# Designing a minibinder for a Roadblock/LAMTOR2 domain protein

The target was a Roadblock/LAMTOR2 domain-containing protein from Chloroflexota.

Target sequence: MSWFQEVAANPHIEVALLMDGGGHLIAASQQANTETRRAAAMLRAAEMLADGLADELGRGEVTLLQISTAEAHVLVMPAGRAHYLVLLTQRGAPLELLRTYLSRLQDLPEAEIAAAAQGIPYSPWDDLSVDDLFNALSEWLHNGGDSRS

Starting binder: SRSKMKVAYAIASLRAAFLKEEYGEIIIELIKEGKIEEAKKLKAEAREYIIQVYIETYLETMEILNNN

Predicted starting complex, target first:
């Protein structure tokens, strides 16, 4: 059983999602749909903004983003260096125990994190990764910001 | 300056991810319907547009952050 399957089996965790640095799902505890994929992207963006805030304040790296609503907790945390784990829990979940358990997962080797991937079929965007976007921007800046003038 | 760049990359990456999901859904549906040439054309156009949006979003965000 993979580490992700073990997390997803926790009775306090209603939904577990594993995503890459761009917010793309690579594993999910339930069948993913468009709404789930969009929520993952939104949560990754919120985590990226939290990283920017932590960097502005000089307070180190973000280890947990918690969004608590009237009915649930949504947790976003690093999984290794290149992935993020998202958990949806009931409001009454034992968060201190979960945080302690989950903190140990943040140190897993990247290969072990990536091994939880569920074999997602062909993606139309395999040729436009986050690295491809970064390289395109870098090339644009290197060329003096040449616009389509 | 490093924190501002991280924020700008985050926002640009978010917009690119949303566009990838929106166009990806349409592209996959076209493929399921057997409209392969239409899917190829849409993917090529969307790829170019997503790159453009990424660059523009980064630059706009940096401008906002540098002026506030």
């Amino acid at each position: 059983m993979s580490w992700f399957q073990e997390v997803a089996a926790n009775p306090h965790i209603e939904v577990a999602l594993l995503m890459d640095g761009g917010g793309h799902l690579i594993a999910a505890s339930q069948q993913a749909n468009t709404e789930t994929r969009r929520a993952a992207a939104m949560l990754r963006a919120a985590e990226m903004l939290a990283d920017g805030l932590a960097d502005e304040l000089g307070r180190g790296e973000v280890t947990l983003l918690q969004i608590s609503t009237a009915e649930a907790h949504v947790l976003v945390m690093p999984a290794g260096r290149a992935h993020y784990l998202v958990l949806l829990t009931q409001r009454g979940a034992p968060l201190e125990l979960l945080r302690t358990y989950l903190s140990r997962l943040q140190d897993l080797p990247e290969a072990e994190i990536a091994a939880a991937a569920q074999g997602i079929p062909y993606s139309p965007w395999d040729d436009l990764s986050v690295d491809d976007l970064f390289n395109a921007l870098s090339e644009w800046l290197h060329n003096g910001g040449d616009s389509r003038s | 300056s490093r924190s501002k760049m991280k924020v700008a990359y985050a926002i640009a990456s978010l917009r690119a991810a949303f566009l990838k999901e929106e166009y990806g859904e349409i592209i996959i549906e076209l493929i399921k319907e057997g409209k392969i040439e239409e899917a190829k054309k849409l993917k090529a156009e969307a790829r170019e547009y997503i790159i453009q949006v990424y660059i523009e979003t980064y630059l706009e965000t940096m401008e906002i952050l540098n002026n506030n």

All structures and binding changes here were computed predictions, not laboratory observations.

## 1. A46Q, I50G

Given A46Q and I50G, the variant was expected to fall far short of the starting design, the initial baseline. Both original residues lay against target Trp125, and Ile50 also met Leu128. No reliable complex emerged, perhaps because glutamine crowded the tryptophan or glycine left a cavity and loosened the helix.

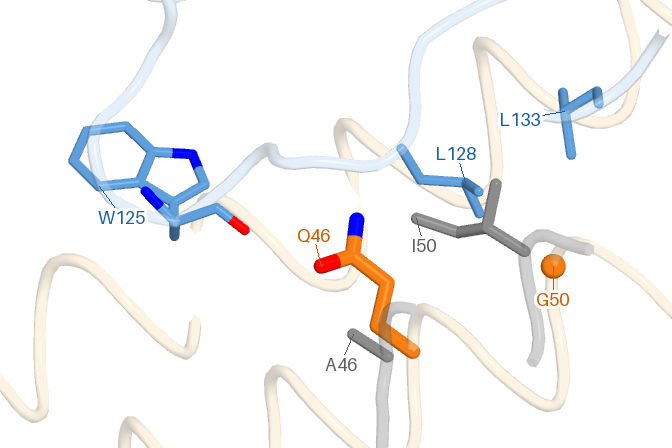
A46Q and I50G near Trp125 and Leu128, with old side chains gray, new ones orange and target residues blue. The close-ups each come from a single predicted structure, whose polar contacts are dashed; only those that persist from model to model count as bonds in the text.

## 2. S13K, F18M, Y58L

Next came S13K, F18M and Y58L, giving a predicted looser binder. The original residues touched target Met48, Arg38/Met42 and Leu137, respectively. The pose became uncertain, but lost aromatic surface or a lysine on a nonpolar patch could have contributed.

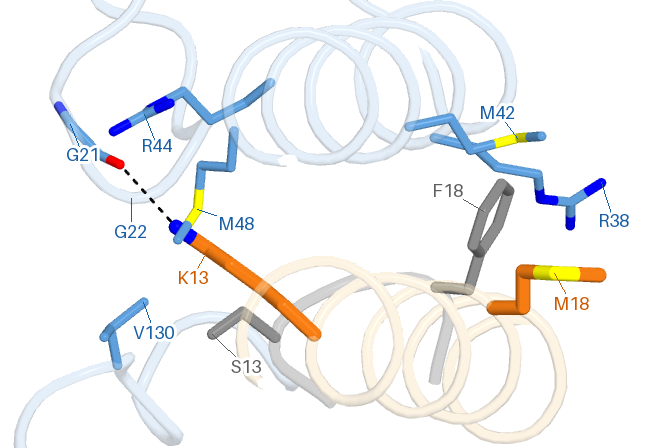
S13K and F18M near target Arg38, Met42 and Met48.

## 3. I50Y, I51Y

The I50Y, I51Y variant bound far worse in the model. Both isoleucines had rested on target Leu128. With no dependable pose to inspect, my guess was that the tyrosines were too bulky for this loop.

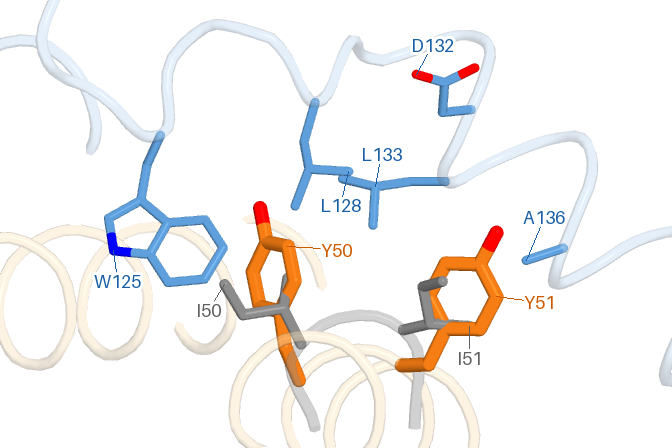
I50Y and I51Y beside target Trp125 and Leu128.

## 4. L14V, I51Y

Introducing L14V and I51Y decreased predicted affinity and left the binder's placement unresolved. Leu14 had reached target Met42 and Ala45, which the shorter valine might have missed. Tyrosine in place of Ile51, beside target Leu128, was again a suspect.

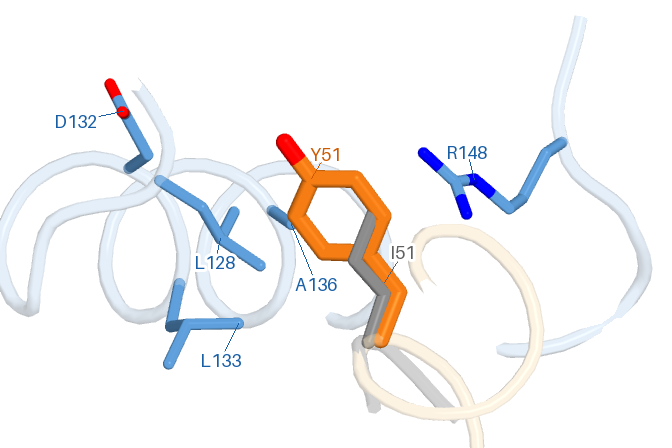
I51Y near target Leu128 and Leu133.

## 5. L14K, E21V, I28L

With L14K, E21V and I28L, computed binding diminished, and no trustworthy pose remained. Lysine put a charge where Leu14 had made hydrophobic contact, while valine removed an acid beside target Arg37. Leucine also reshaped the side chain facing target Pro124. Any of these might have hurt.

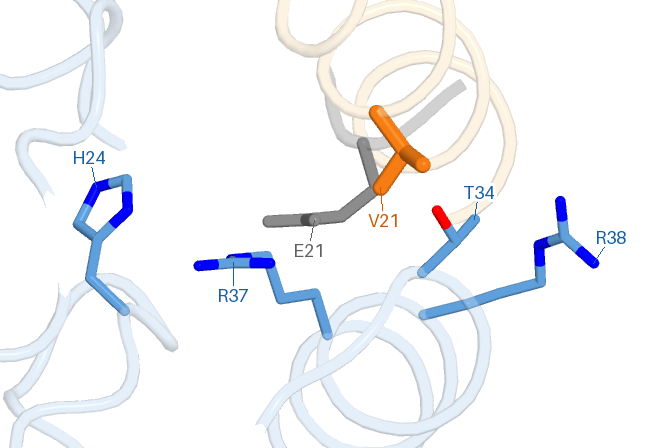
E21V near target Arg37 and Arg38.

## 6. Y9I, E25K

With Y9I and E25K made, recognition was predicted to stay about the same, so the baseline stood. Ile9 kept target Phe134 but lost Leu137, Lys25 gave up the hydrogen bond to target Thr34, and binder Ser13 slipped off target Met48. Those contacts appeared dispensable.

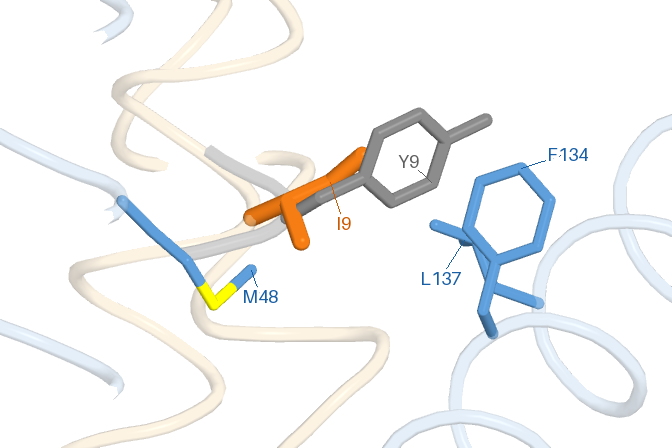
Y9I near target Phe134 and Leu137.

## 7. I50A, I55L

Given I50A and I55L, the variant was expected to trail the baseline badly, and its pose was uncertain. Alanine offered target Trp125 and Leu128 less surface, while leucine changed the branching against target Leu137 and Trp140. Every replacement of Ile50 accompanied a large loss, suggesting a close fit, though none was tested alone.

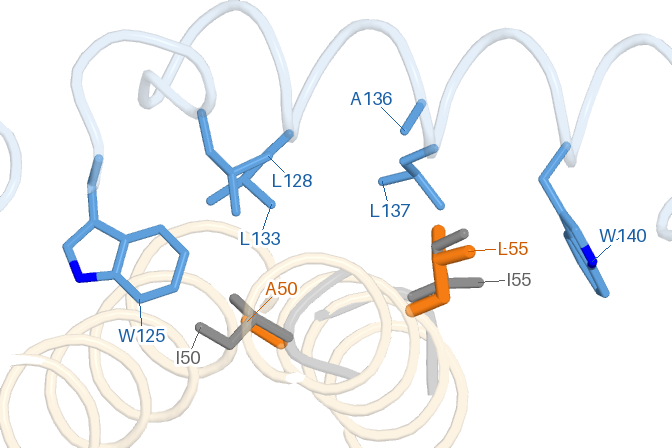
I50A and I55L, overlaid on the earlier design's pose, near target Trp125, Leu128 and Trp140.

## 8. Y9N, S13Y

Y9N and S13Y together produced a predicted tighter binder, which became the baseline. Ser13 had touched only target Met48, whereas Tyr13 spread across Arg44, Ala45, Met48, Val130 and Leu133. Asn9 left target Phe134 and Leu137 for Met48, and binder Tyr54 and Tyr58 picked up Phe134. The added packing plausibly outweighed the loss of polar bonds from binder Lys43 and Arg47 to target Asp127.

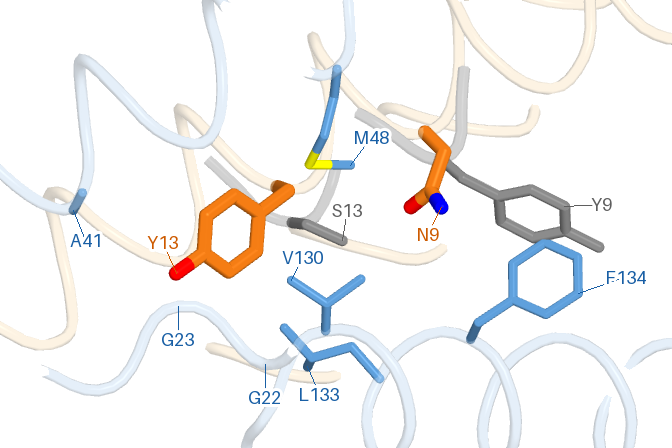
Y9N and S13Y near target Met48, Val130 and Phe134.

## 9. K20V, Y54L

The K20V, Y54L variant was modelled as binding worse. Val20 still touched target Trp125 and gained Val130, but lost Lys20's hydrogen bonds and its contact with Leu128. Leu54 kept target Leu133 and Leu137 but missed Phe134. Both replacements probably lacked reach.

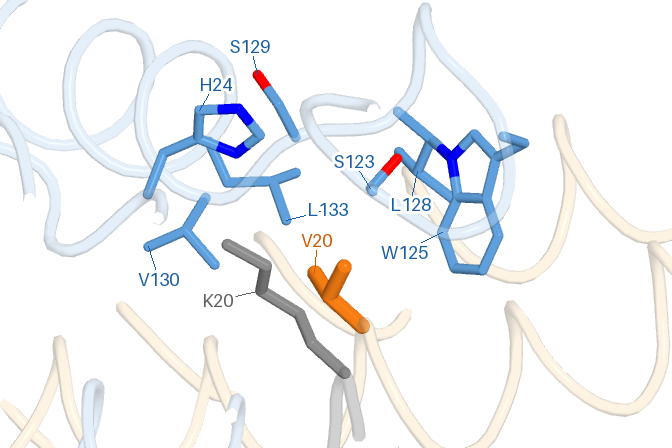
K20V near target Trp125, Leu128 and Val130.

## 10. K6F, K20M, R47Y

Introducing K6F, K20M and R47Y increased predicted affinity, and all were carried forward. Phe6 covered target Asp51, Gly52 and Asp55 as lysine had, perhaps fitting well because glycine leaves room for a flat ring.

Met20 kept the backbone hydrogen bond to target Trp125 and packing with Trp125 and Leu128, lost the hydrogen bond to Leu128, and added Leu133. Tyr47 traded arginine's salt bridge with target Asp127, present in this baseline, for packing on Trp125 and Asp127, while retaining Leu128. More nonpolar coverage likely helped, though the contributions could not be separated.

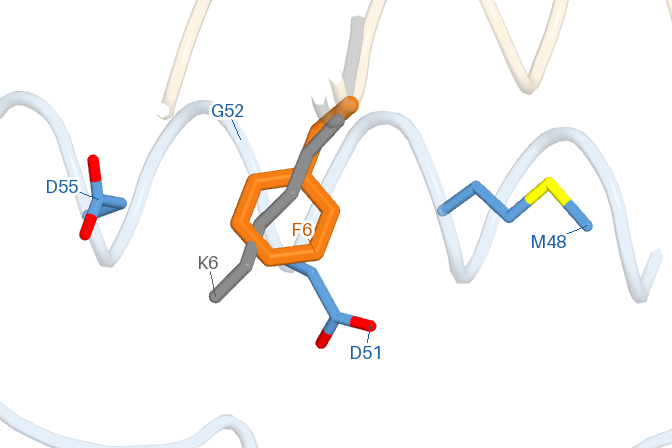
K6F beside target Asp51, Gly52 and Asp55.

## 11. F6L, K43L

With F6L and K43L, computed binding dropped sharply and no pose could be trusted. Leucine removed the ring over target Gly52. The other leucine could reproduce neither Lys43's hydrogen bond to the target's Pro124 backbone nor its salt bridge to Asp127, both present in the baseline.

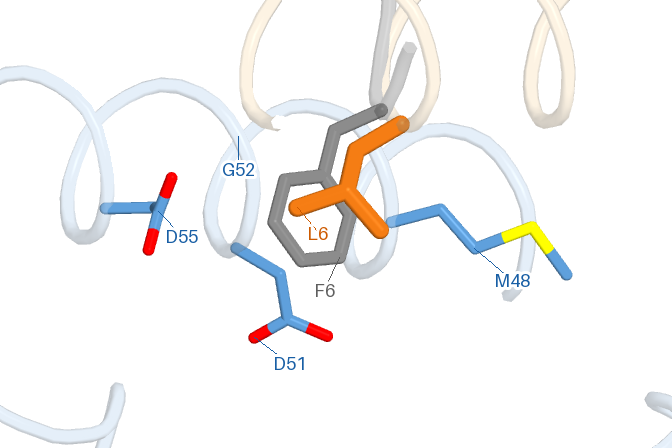
F6L near target Gly52 and Asp55.

## 12. M20S, Y58M

Once M20S and Y58M were made, recognition was predicted to deteriorate greatly. Ser20 held on to target Trp125, backbone hydrogen bond included, but lost Leu128 and Leu133. Met58 kept target Leu137 without Phe134, and binder Ile51 lost target Leu128. New contacts elsewhere, including binder Met5 with target Phe134, apparently could not offset the thinner packing.

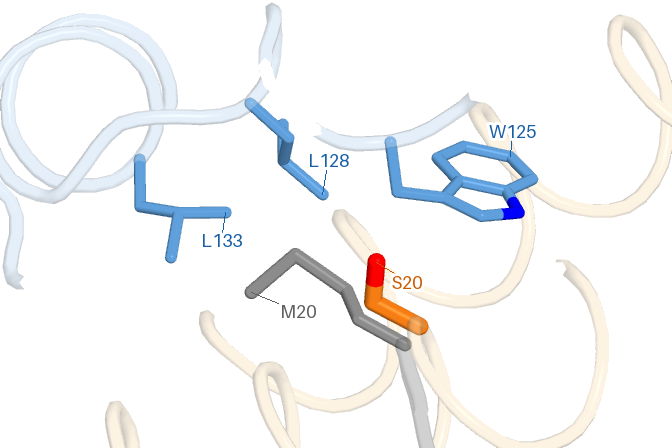
M20S near target Trp125, Leu128 and Leu133.

## 13. Y13E, I27V, Y47N

Given Y13E, I27V and Y47N, the variant was expected to fall well below the baseline, with no convincing pose. Glutamate put a charge where Tyr13 had covered target Ala41, Arg44, Met48 and Val130. The other mutations shrank side chains touching target Trp125, so lost packing was a likely cause.

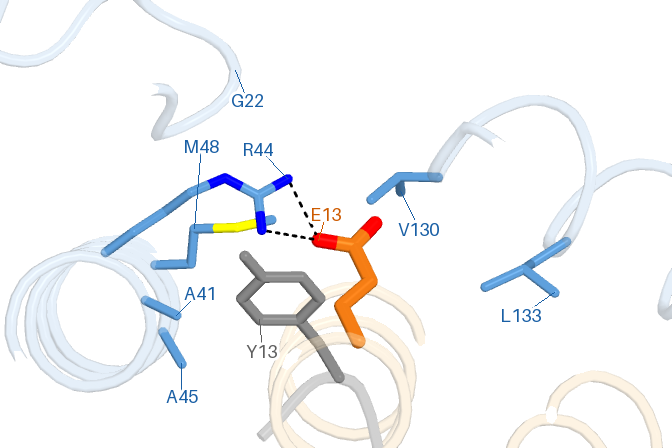
Y13E near target Arg44, Met48 and Val130.

## 14. S3N, Y54R

S3N with Y54R gave a predicted much looser binder that could not be placed reliably. Ser3 had hydrogen-bonded to target Asp55 and Glu56, an arrangement asparagine might have disturbed. Arginine seemed poorly suited to Tyr54's hydrophobic partners, target Leu133, Phe134 and Leu137.

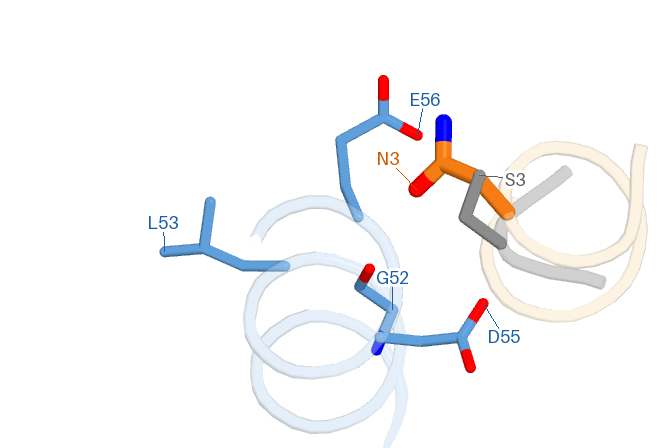
S3N, overlaid on the earlier design's pose, near target Asp55 and Glu56.

## 15. A10L, E21D

The A10L, E21D variant bound far worse in the calculation, and its geometry was unclear. Ala10 had nestled against target Ala45, Met48 and Leu49, probably leaving no room for leucine. Aspartate kept Glu21's charge but had less reach toward target Arg37 and Arg38.

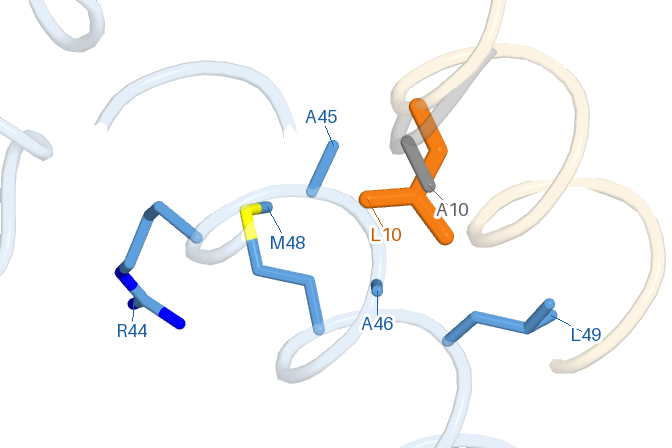
A10L against target Ala45, Met48 and Leu49.

## 16. I31E, I36K

Introducing I31E and I36K raised predicted affinity, making this the baseline. Binder position 31 only grazed target Tyr122 before and after, position 36 made no lasting contact, and binder Tyr47 lost target Asp127. The contacts did not explain the gain, though charged residues may have suited these peripheral sites.

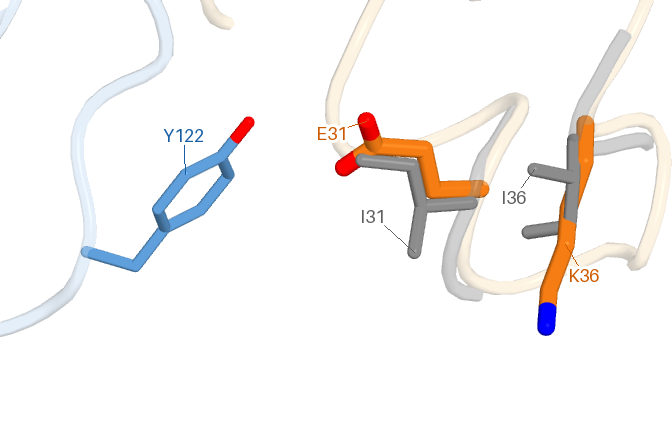
I31E and I36K with target Tyr122.

## 17. K43E, Y54V

With K43E and Y54V, computed binding diminished steeply and the pose became unreliable. Glutamate turned the salt bridge with target Asp127 into a likely repulsion, while valine probably could not span target Leu133, Phe134 and Leu137 as tyrosine had.

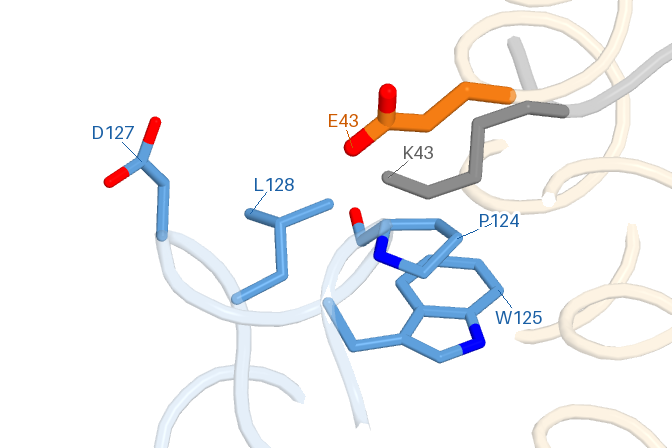
K43E near target Pro124 and Asp127.

## 18. E22Q, I28T, E31A

With E22Q, I28T and E31A in place, recognition was predicted to worsen. Ile28 had lain against target Tyr122 and Pro124, whereas threonine merely brushed Pro124, making it the clearest suspect. Binder position 22 stayed marginal at target Arg38, and Ala31 lost a faint contact with target Tyr122.

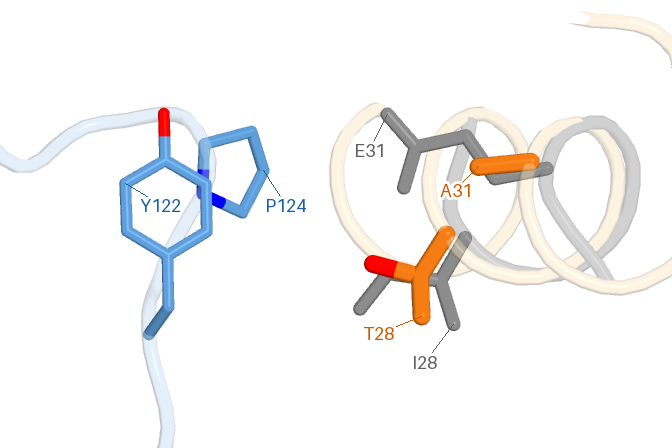
I28T and E31A near target Tyr122 and Pro124.

## What the target wants from a binder

Variant 16 was the best overall, predicted to bind far better than the start, with a confidently modelled interface. It carried K6F, Y9N, S13Y, K20M, I31E, I36K and R47Y.

Final binder: SRSKMFVANAIAYLRAAFLMEEYGEIIIELEKEGKKEEAKKLKAEAYEYIIQVYIETYLETMEILNNN

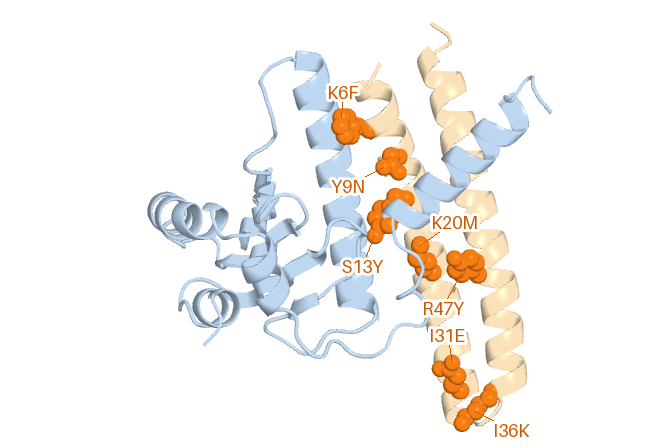
The final complex, with the target pale blue, the binder pale orange and side chains changed from the start as orange spheres.

Mutations always came in groups, so preferences at single positions remained inferences. Along the target helix from Ala41 to Glu56, the predictions favored binder aromatics at 6 and 13, a small alanine at 10, leucine at 14 and a hydrogen-bonding serine at 3. Glu21 offered a long acid beside target Arg37 and Arg38.

Around the target's Tyr122–Leu128 loop, they favored hydrophobic coverage from binder Met20, Ile27, Ile28, Tyr47, Ile50 and Ile51, with Lys43 pairing with target Asp127. On the following target helix, they favored binder tyrosines at 54 and 58 against Phe134 and Leu137, with Ile55 reaching Trp140.

Binder positions 9 and 25 looked tolerant, and 31 and 36 accepted charge. The predictions argued against short side chains at 20, 28, 50 or 54, extra bulk at 10, 50 or 51, charge at 13, 14 or 54, and losing the positive charge at 43.